# Fitting a minibinder to the strand and helix of a sugar kinase

A phenylalanine on one helix of the target, a PfkB family carbohydrate kinase from Methylocystis hirsuta, offered a broad aromatic surface to a 63-residue minibinder.

Target sequence: MADIVTLTLNPSIDTSTSVDRVAPIYKLRCGAPHRDPGGGGINVARVAIRFGADVEALCAGVTGELLRRLIDRAGIPNRIIQVSDETRESFTMFENATEHEYRFVLPGPQLHEEEWASMPRRAWRPRK

Starting binder: MRFFSDGDFRIFEFDVDGQPVRLAFYEDGNRIVILAGEDEDHPFPFDDLSDEVIAEILEHILR

All structures and outcomes here were predicted in silico from a model's assessment of the interface, and none was measured.

In the starting design, the binder's fourth strand paired with a target strand, with Ile32 and Ile34 making backbone hydrogen bonds along target Asp3, Val5 and Leu7. A binder loop carrying Phe44 and Phe46 led into a helix that lay against target Val44, Val47 and Phe51. Each mutant was made from the baseline, the best design up to that point, and compared with it. All edits were to the binder.

## The paired strand and the helix

Ile32Gly in the fourth strand and Leu58Val in the helix together ranked worse. Ile32 had paired with the target strand, and Leu58 had nestled among target Val44, Val47, Ala48 and Phe51. The mutant could not be placed reliably, so a loosened strand and an underfilled pocket were only possible explanations.

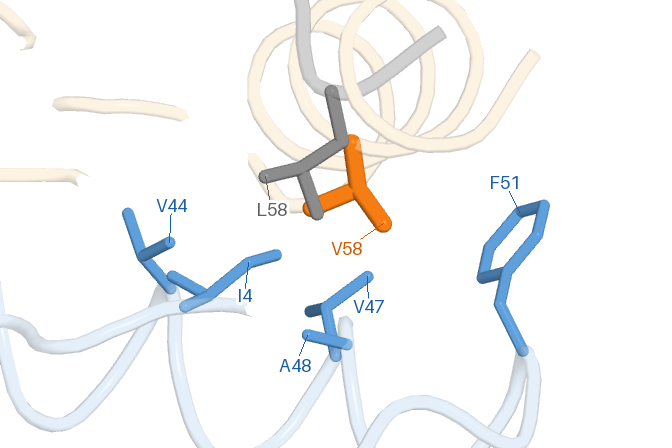
Leu58Val near target Val44, Val47 and Phe51, with the old side chain gray, the new one orange and target residues blue. Dashes in these pictures mark polar contacts in a single prediction; the discussion ignores those that don't recur across predictions.

Val33Ala in the same strand, with Glu38Asp in the following loop, underperformed in silico. The original residues had only grazed target Val5 and Pro126, respectively. The mutant's position was again uncertain, and such light contacts did not explain the loss.

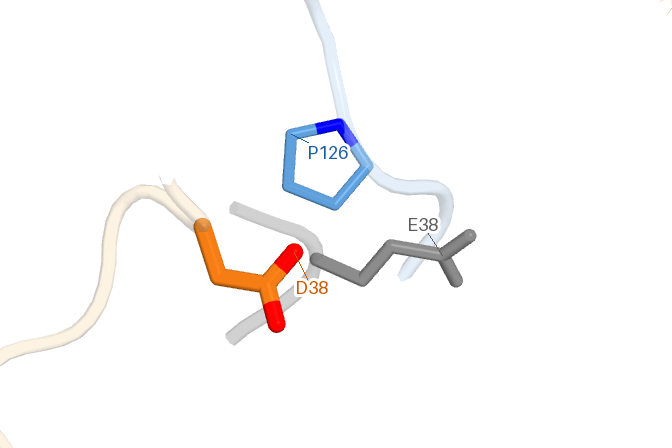
Glu38Asp near target Pro126, with the mutant laid onto the earlier pose.

Ile34Met was predicted to be neutral. Methionine kept the strand's backbone bonds and the packing against target Ile4 and Val44, and reached Thr6 as well, to no evident advantage.

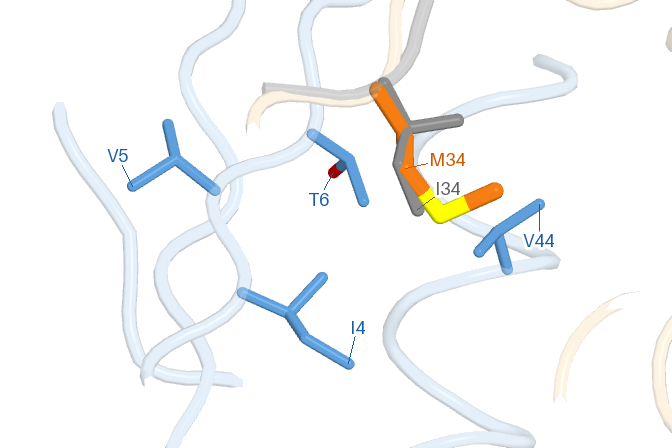
Ile34Met beside target Ile4, Val5, Thr6 and Val44.

Combining the loop edit Asp8Gln with Ile34Leu left the ranking about the same. Gln8 hydrogen-bonded to target Arg122, which aspartate had hardly reached, while Leu34 traded target Val44 for Thr6. The backbone pairing survived, and may have mattered more than the exact shape of the hydrophobic side chain.

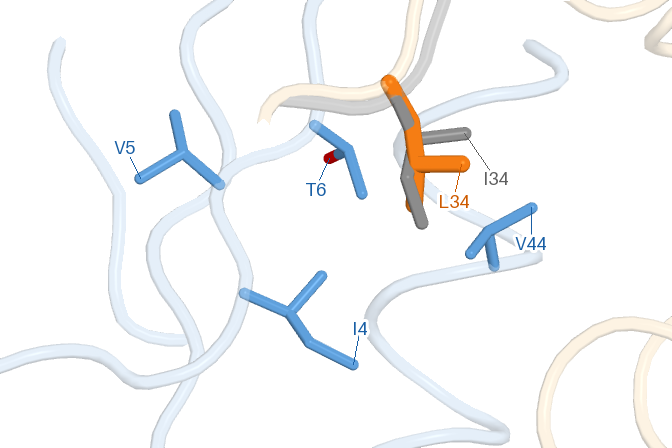
Ile34Leu with target Ile4, Val5, Thr6 and Val44.

Asp8Ile with Leu58Phe ranked level with the baseline. Ile8 found no lasting partner. The ring at 58 kept target Ala48 and Phe51 but exchanged Val44 and Val47 for Ile4, and the binder shifted, perhaps to accommodate the extra bulk.

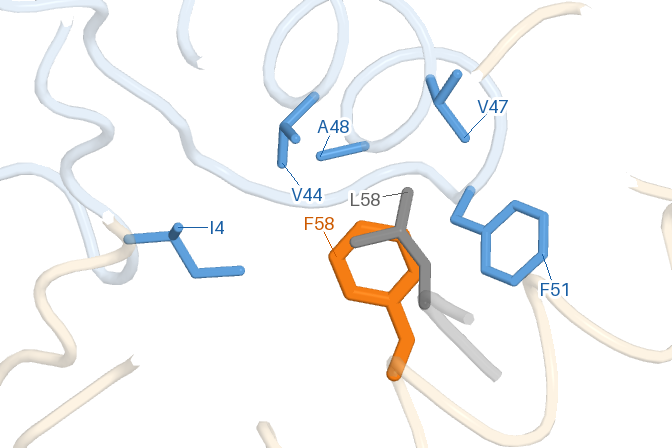
Leu58Phe among target Ile4, Val44, Val47, Ala48 and Phe51.

Ile34Trp and the helix edit Ala55Met were jointly predicted to be neutral. Even tryptophan preserved the strand pairing, resting on target Thr6 and Val44 while leaving Ile4. Met55 added target Val47 to alanine's contact with Phe51, but the wider reach brought no net gain.

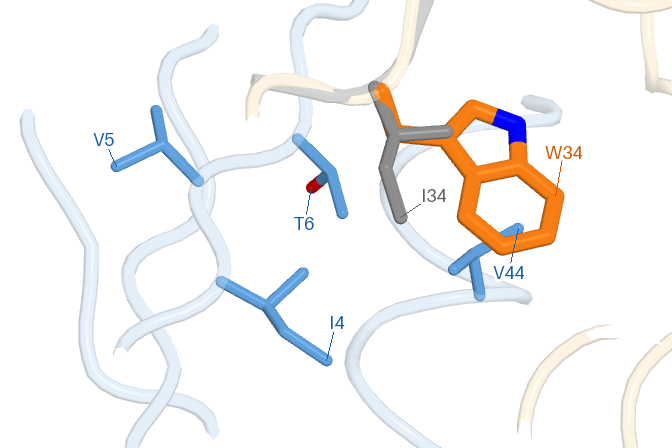
Ile34Trp alongside target Ile4, Val5, Thr6 and Val44.

## The strand's end and the neighboring loops

Tyr26Leu in the third strand, with the loop edit Phe44Asp, made little predicted difference. Residue 26 moved from target Arg122 to Trp124 as the binder shifted. Asp44 gave up phenylalanine's packing on target Arg88 and Val105 for a hydrogen bond to the Gly40 backbone, possibly an even trade. The starting design remained the baseline.

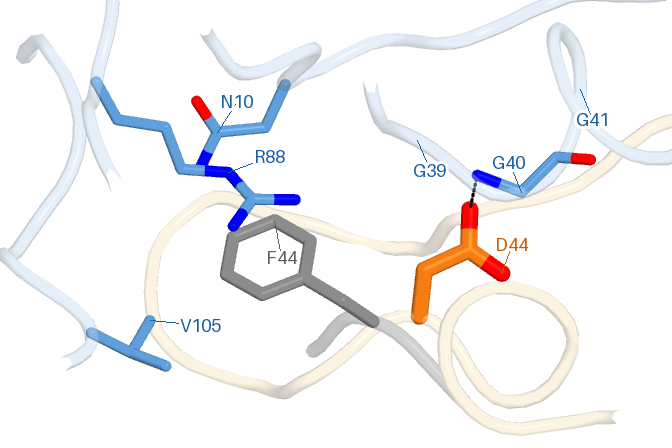
Phe44Asp with target Gly40, Arg88 and Val105.

Asp8Trp with Ala36Pro, in the fourth strand, outperformed in silico and became the baseline. Trp8 made no steady contact, whereas Pro36 met target Leu7 and Leu9, which alanine had not. Proline's compact, rigid ring may have suited this nonpolar patch, although neither edit was tested alone.

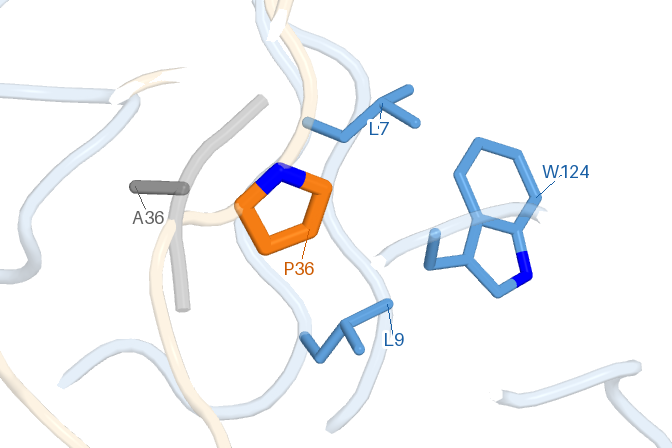
Ala36Pro near target Leu7, Leu9 and Trp124, with the old binder laid onto the new pose.

The adjacent edits Leu35Met and Pro36Trp gave a poorer predicted binder. Met35 lost leucine's faint contact with target Leu7 and Ala123, and Trp36 lay against Gly40 and Val44 instead of Leu7 and Leu9. Losing hold of the target's leucines could have been the cost.

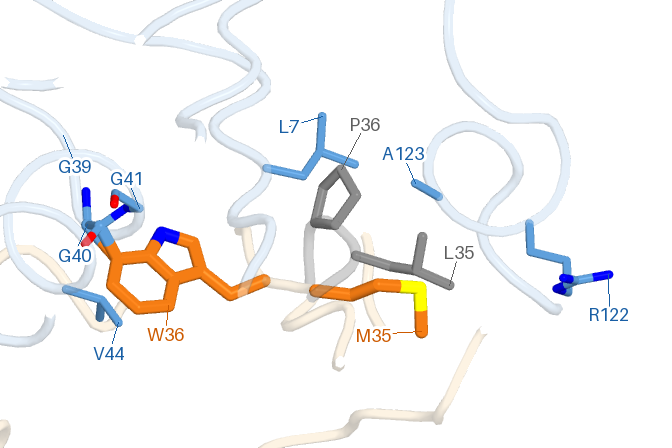
Pro36Trp and Leu35Met with target Leu7, Gly40, Val44 and Ala123.

Gly37Leu, just past the strand, was predicted to be beneficial and was carried forward. Neither residue touched the target consistently, so the effect was probably indirect, perhaps through a less flexible loop. Binder Pro36 moved from target Leu7 and Leu9 to Gly40, Ile34 switched from target Thr6 to Val44, and Tyr26 regained target Arg122.

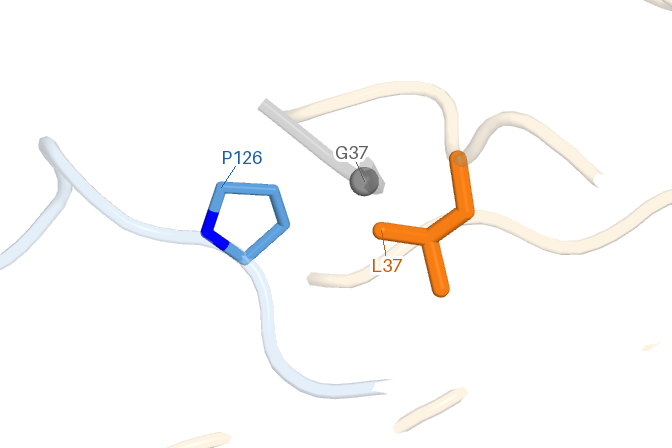
Gly37Leu shown with target Pro126.

Pro36Gly with the loop edit Phe46Leu ranked far worse. Glycine lost proline's packing on target Gly40 and Gly41. Leu46 kept target Gly40 but lost Val44 and a backbone hydrogen bond to Asn43. Target glycines leave backbone exposed for rings to lie against, and removing both rings probably left it poorly covered.

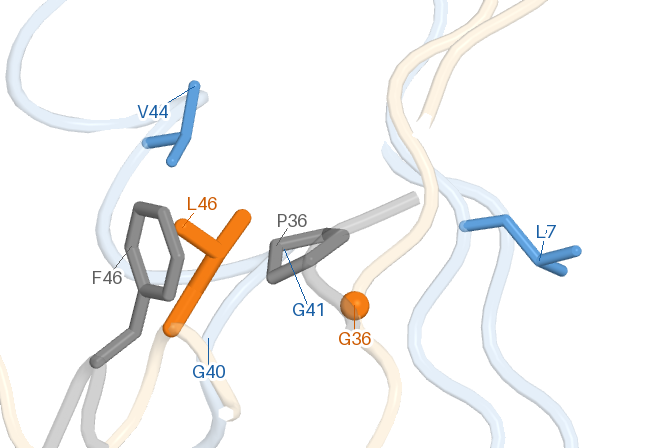
Phe46Leu and Pro36Gly near target Gly40, Gly41 and Val44, with the old binder laid onto the new pose.

Tyr26Asp plus Leu35Ser was predicted to be strongly deleterious. Tyr26 had leaned on target Arg122 and Leu35 on target Leu7. Small polar replacements may have weakened that packing or the binder's own sheet, but no dependable pose emerged to tell.

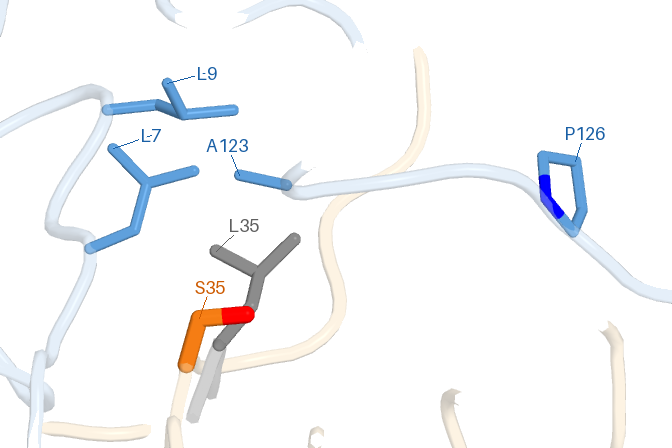
Leu35Ser with target Leu7, Leu9, Ala123 and Pro126.

Leu35Tyr alone ranked about the same and was not kept. Tyrosine retained target Leu7 and extended to Leu9 and Trp124, suggesting room for a ring but little reward for it here.

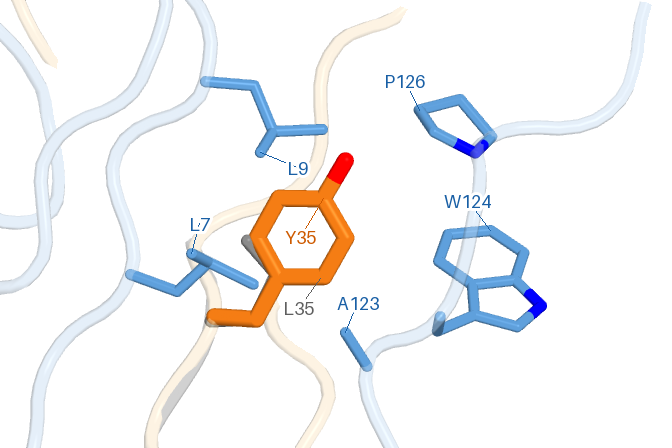
Leu35Tyr beside target Leu7, Leu9 and Trp124.

## Along the target helix

Ala55Leu with Leu58Phe, both in the binder helix, underperformed badly in silico. Leu55 stayed on target Phe51, but binder residues 58 and 59 both lost it. Phe58 had been tolerated earlier, as had Met55, so enlarging both positions at once may have crowded this face, though the baseline had also changed.

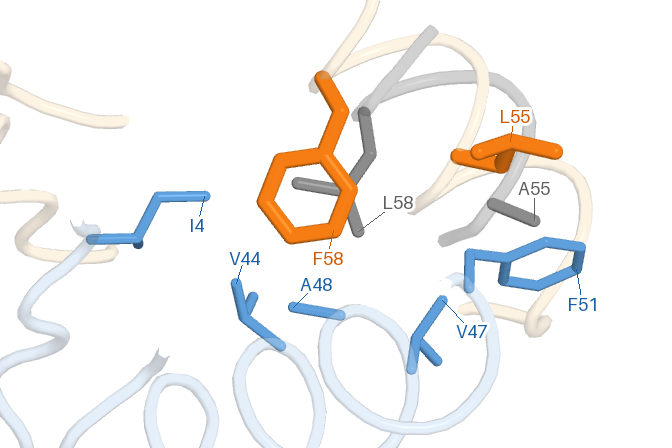
Leu58Phe and Ala55Leu near target Val44, Val47, Ala48 and Phe51.

Tyr26Arg and Pro36Asp produced a much poorer predicted binder. Arg26 lost tyrosine's contact with target Arg122, plausibly through charge repulsion. Asp36 hydrogen-bonded to the backbone of target Leu7 and Gly40 but no longer covered Gly41, and binder Phe44 came away from target Asn10, Arg88 and Val105. The new bonds apparently could not compensate.

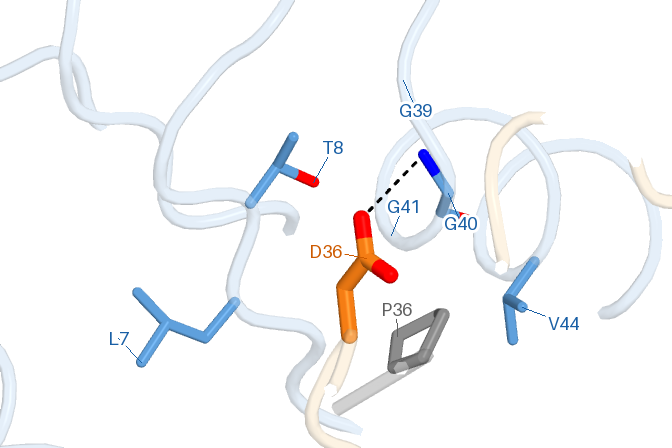
Pro36Asp with target Leu7, Gly40 and Gly41.

## Around the target tryptophan and glycines

Leu35Tyr paired with Phe46Trp ranked better, and both entered the baseline. Tyr35 again added target Leu9 and Trp124. Trp46 covered target Gly40 and Val44 as phenylalanine had, without the backbone bond to Asn43. Since Leu35Tyr alone had been neutral, the gain pointed to the broader ring at 46, either by itself or in concert with tyrosine.

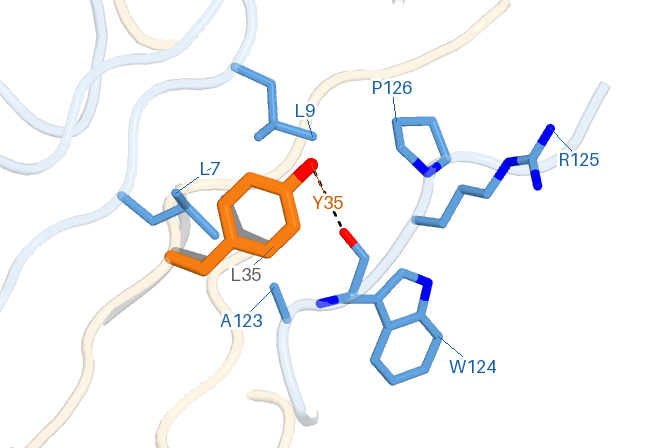
Leu35Tyr among target Leu7, Leu9, Trp124 and Pro126.

Phe9Trp in the second strand, with the loop edit Pro45Asp, was a better predicted binder and was kept. Trp9 held target Trp124 but left Ala123. Unlike proline, Asp45 brushed target Arg103, an opposite charge. The binder also shifted, bringing Pro36 onto target Val44 and bonding Glu38 to the target Gly40 backbone, so the benefit could not be assigned to either edit.

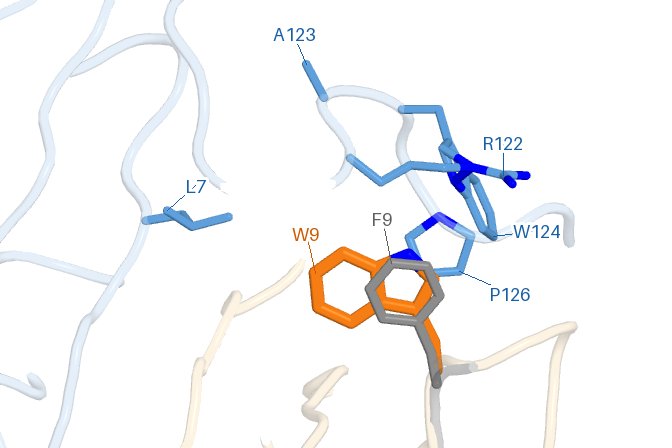
Phe9Trp near target Arg122, Ala123 and Trp124.

## The whole interface

That mutant was the best overall and ranked far above the start. It carried Asp8Trp, Phe9Trp, Leu35Tyr, Ala36Pro, Gly37Leu, Pro45Asp and Phe46Trp.

Final binder: MRFFSDGWWRIFEFDVDGQPVRLAFYEDGNRIVIYPLEDEDHPFDWDDLSDEVIAEILEHILR

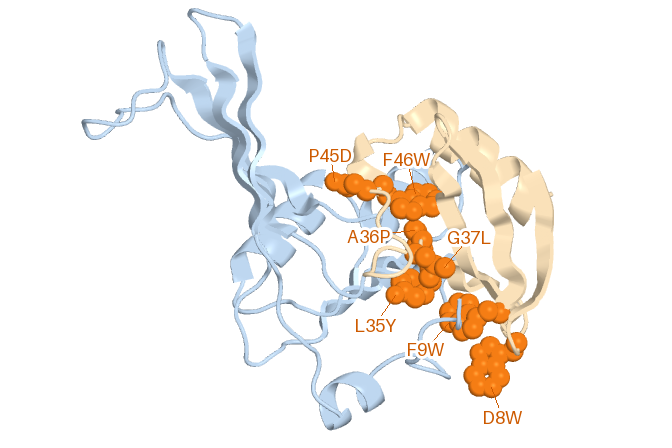
The final complex, with the target pale blue, the binder pale orange and side chains changed from the start as orange spheres.

The predictions favored a binder whose residues 32 and 34 paired with the target strand, with several hydrophobic side chains acceptable at 34. They favored proline at 36 and a large aromatic at 46 over target Gly40 and Val44, and leucine over glycine at 37. Leucine or tyrosine at 35 covered target Leu7, and an aromatic at 9 met Trp124. Against target Phe51, nothing tried improved on a small Ala55 beside Leu58. Around these nonpolar patches, binder Asp6, Asp28, Asp48 and Asp51 formed salt bridges with target arginines.

The changes to avoid all came from paired edits, so individual blame remained uncertain. The predictions disfavored mutants that replaced Pro36, enlarged 55 and 58 together, or cut hydrophobic residues of the fourth strand down to glycine, alanine or serine.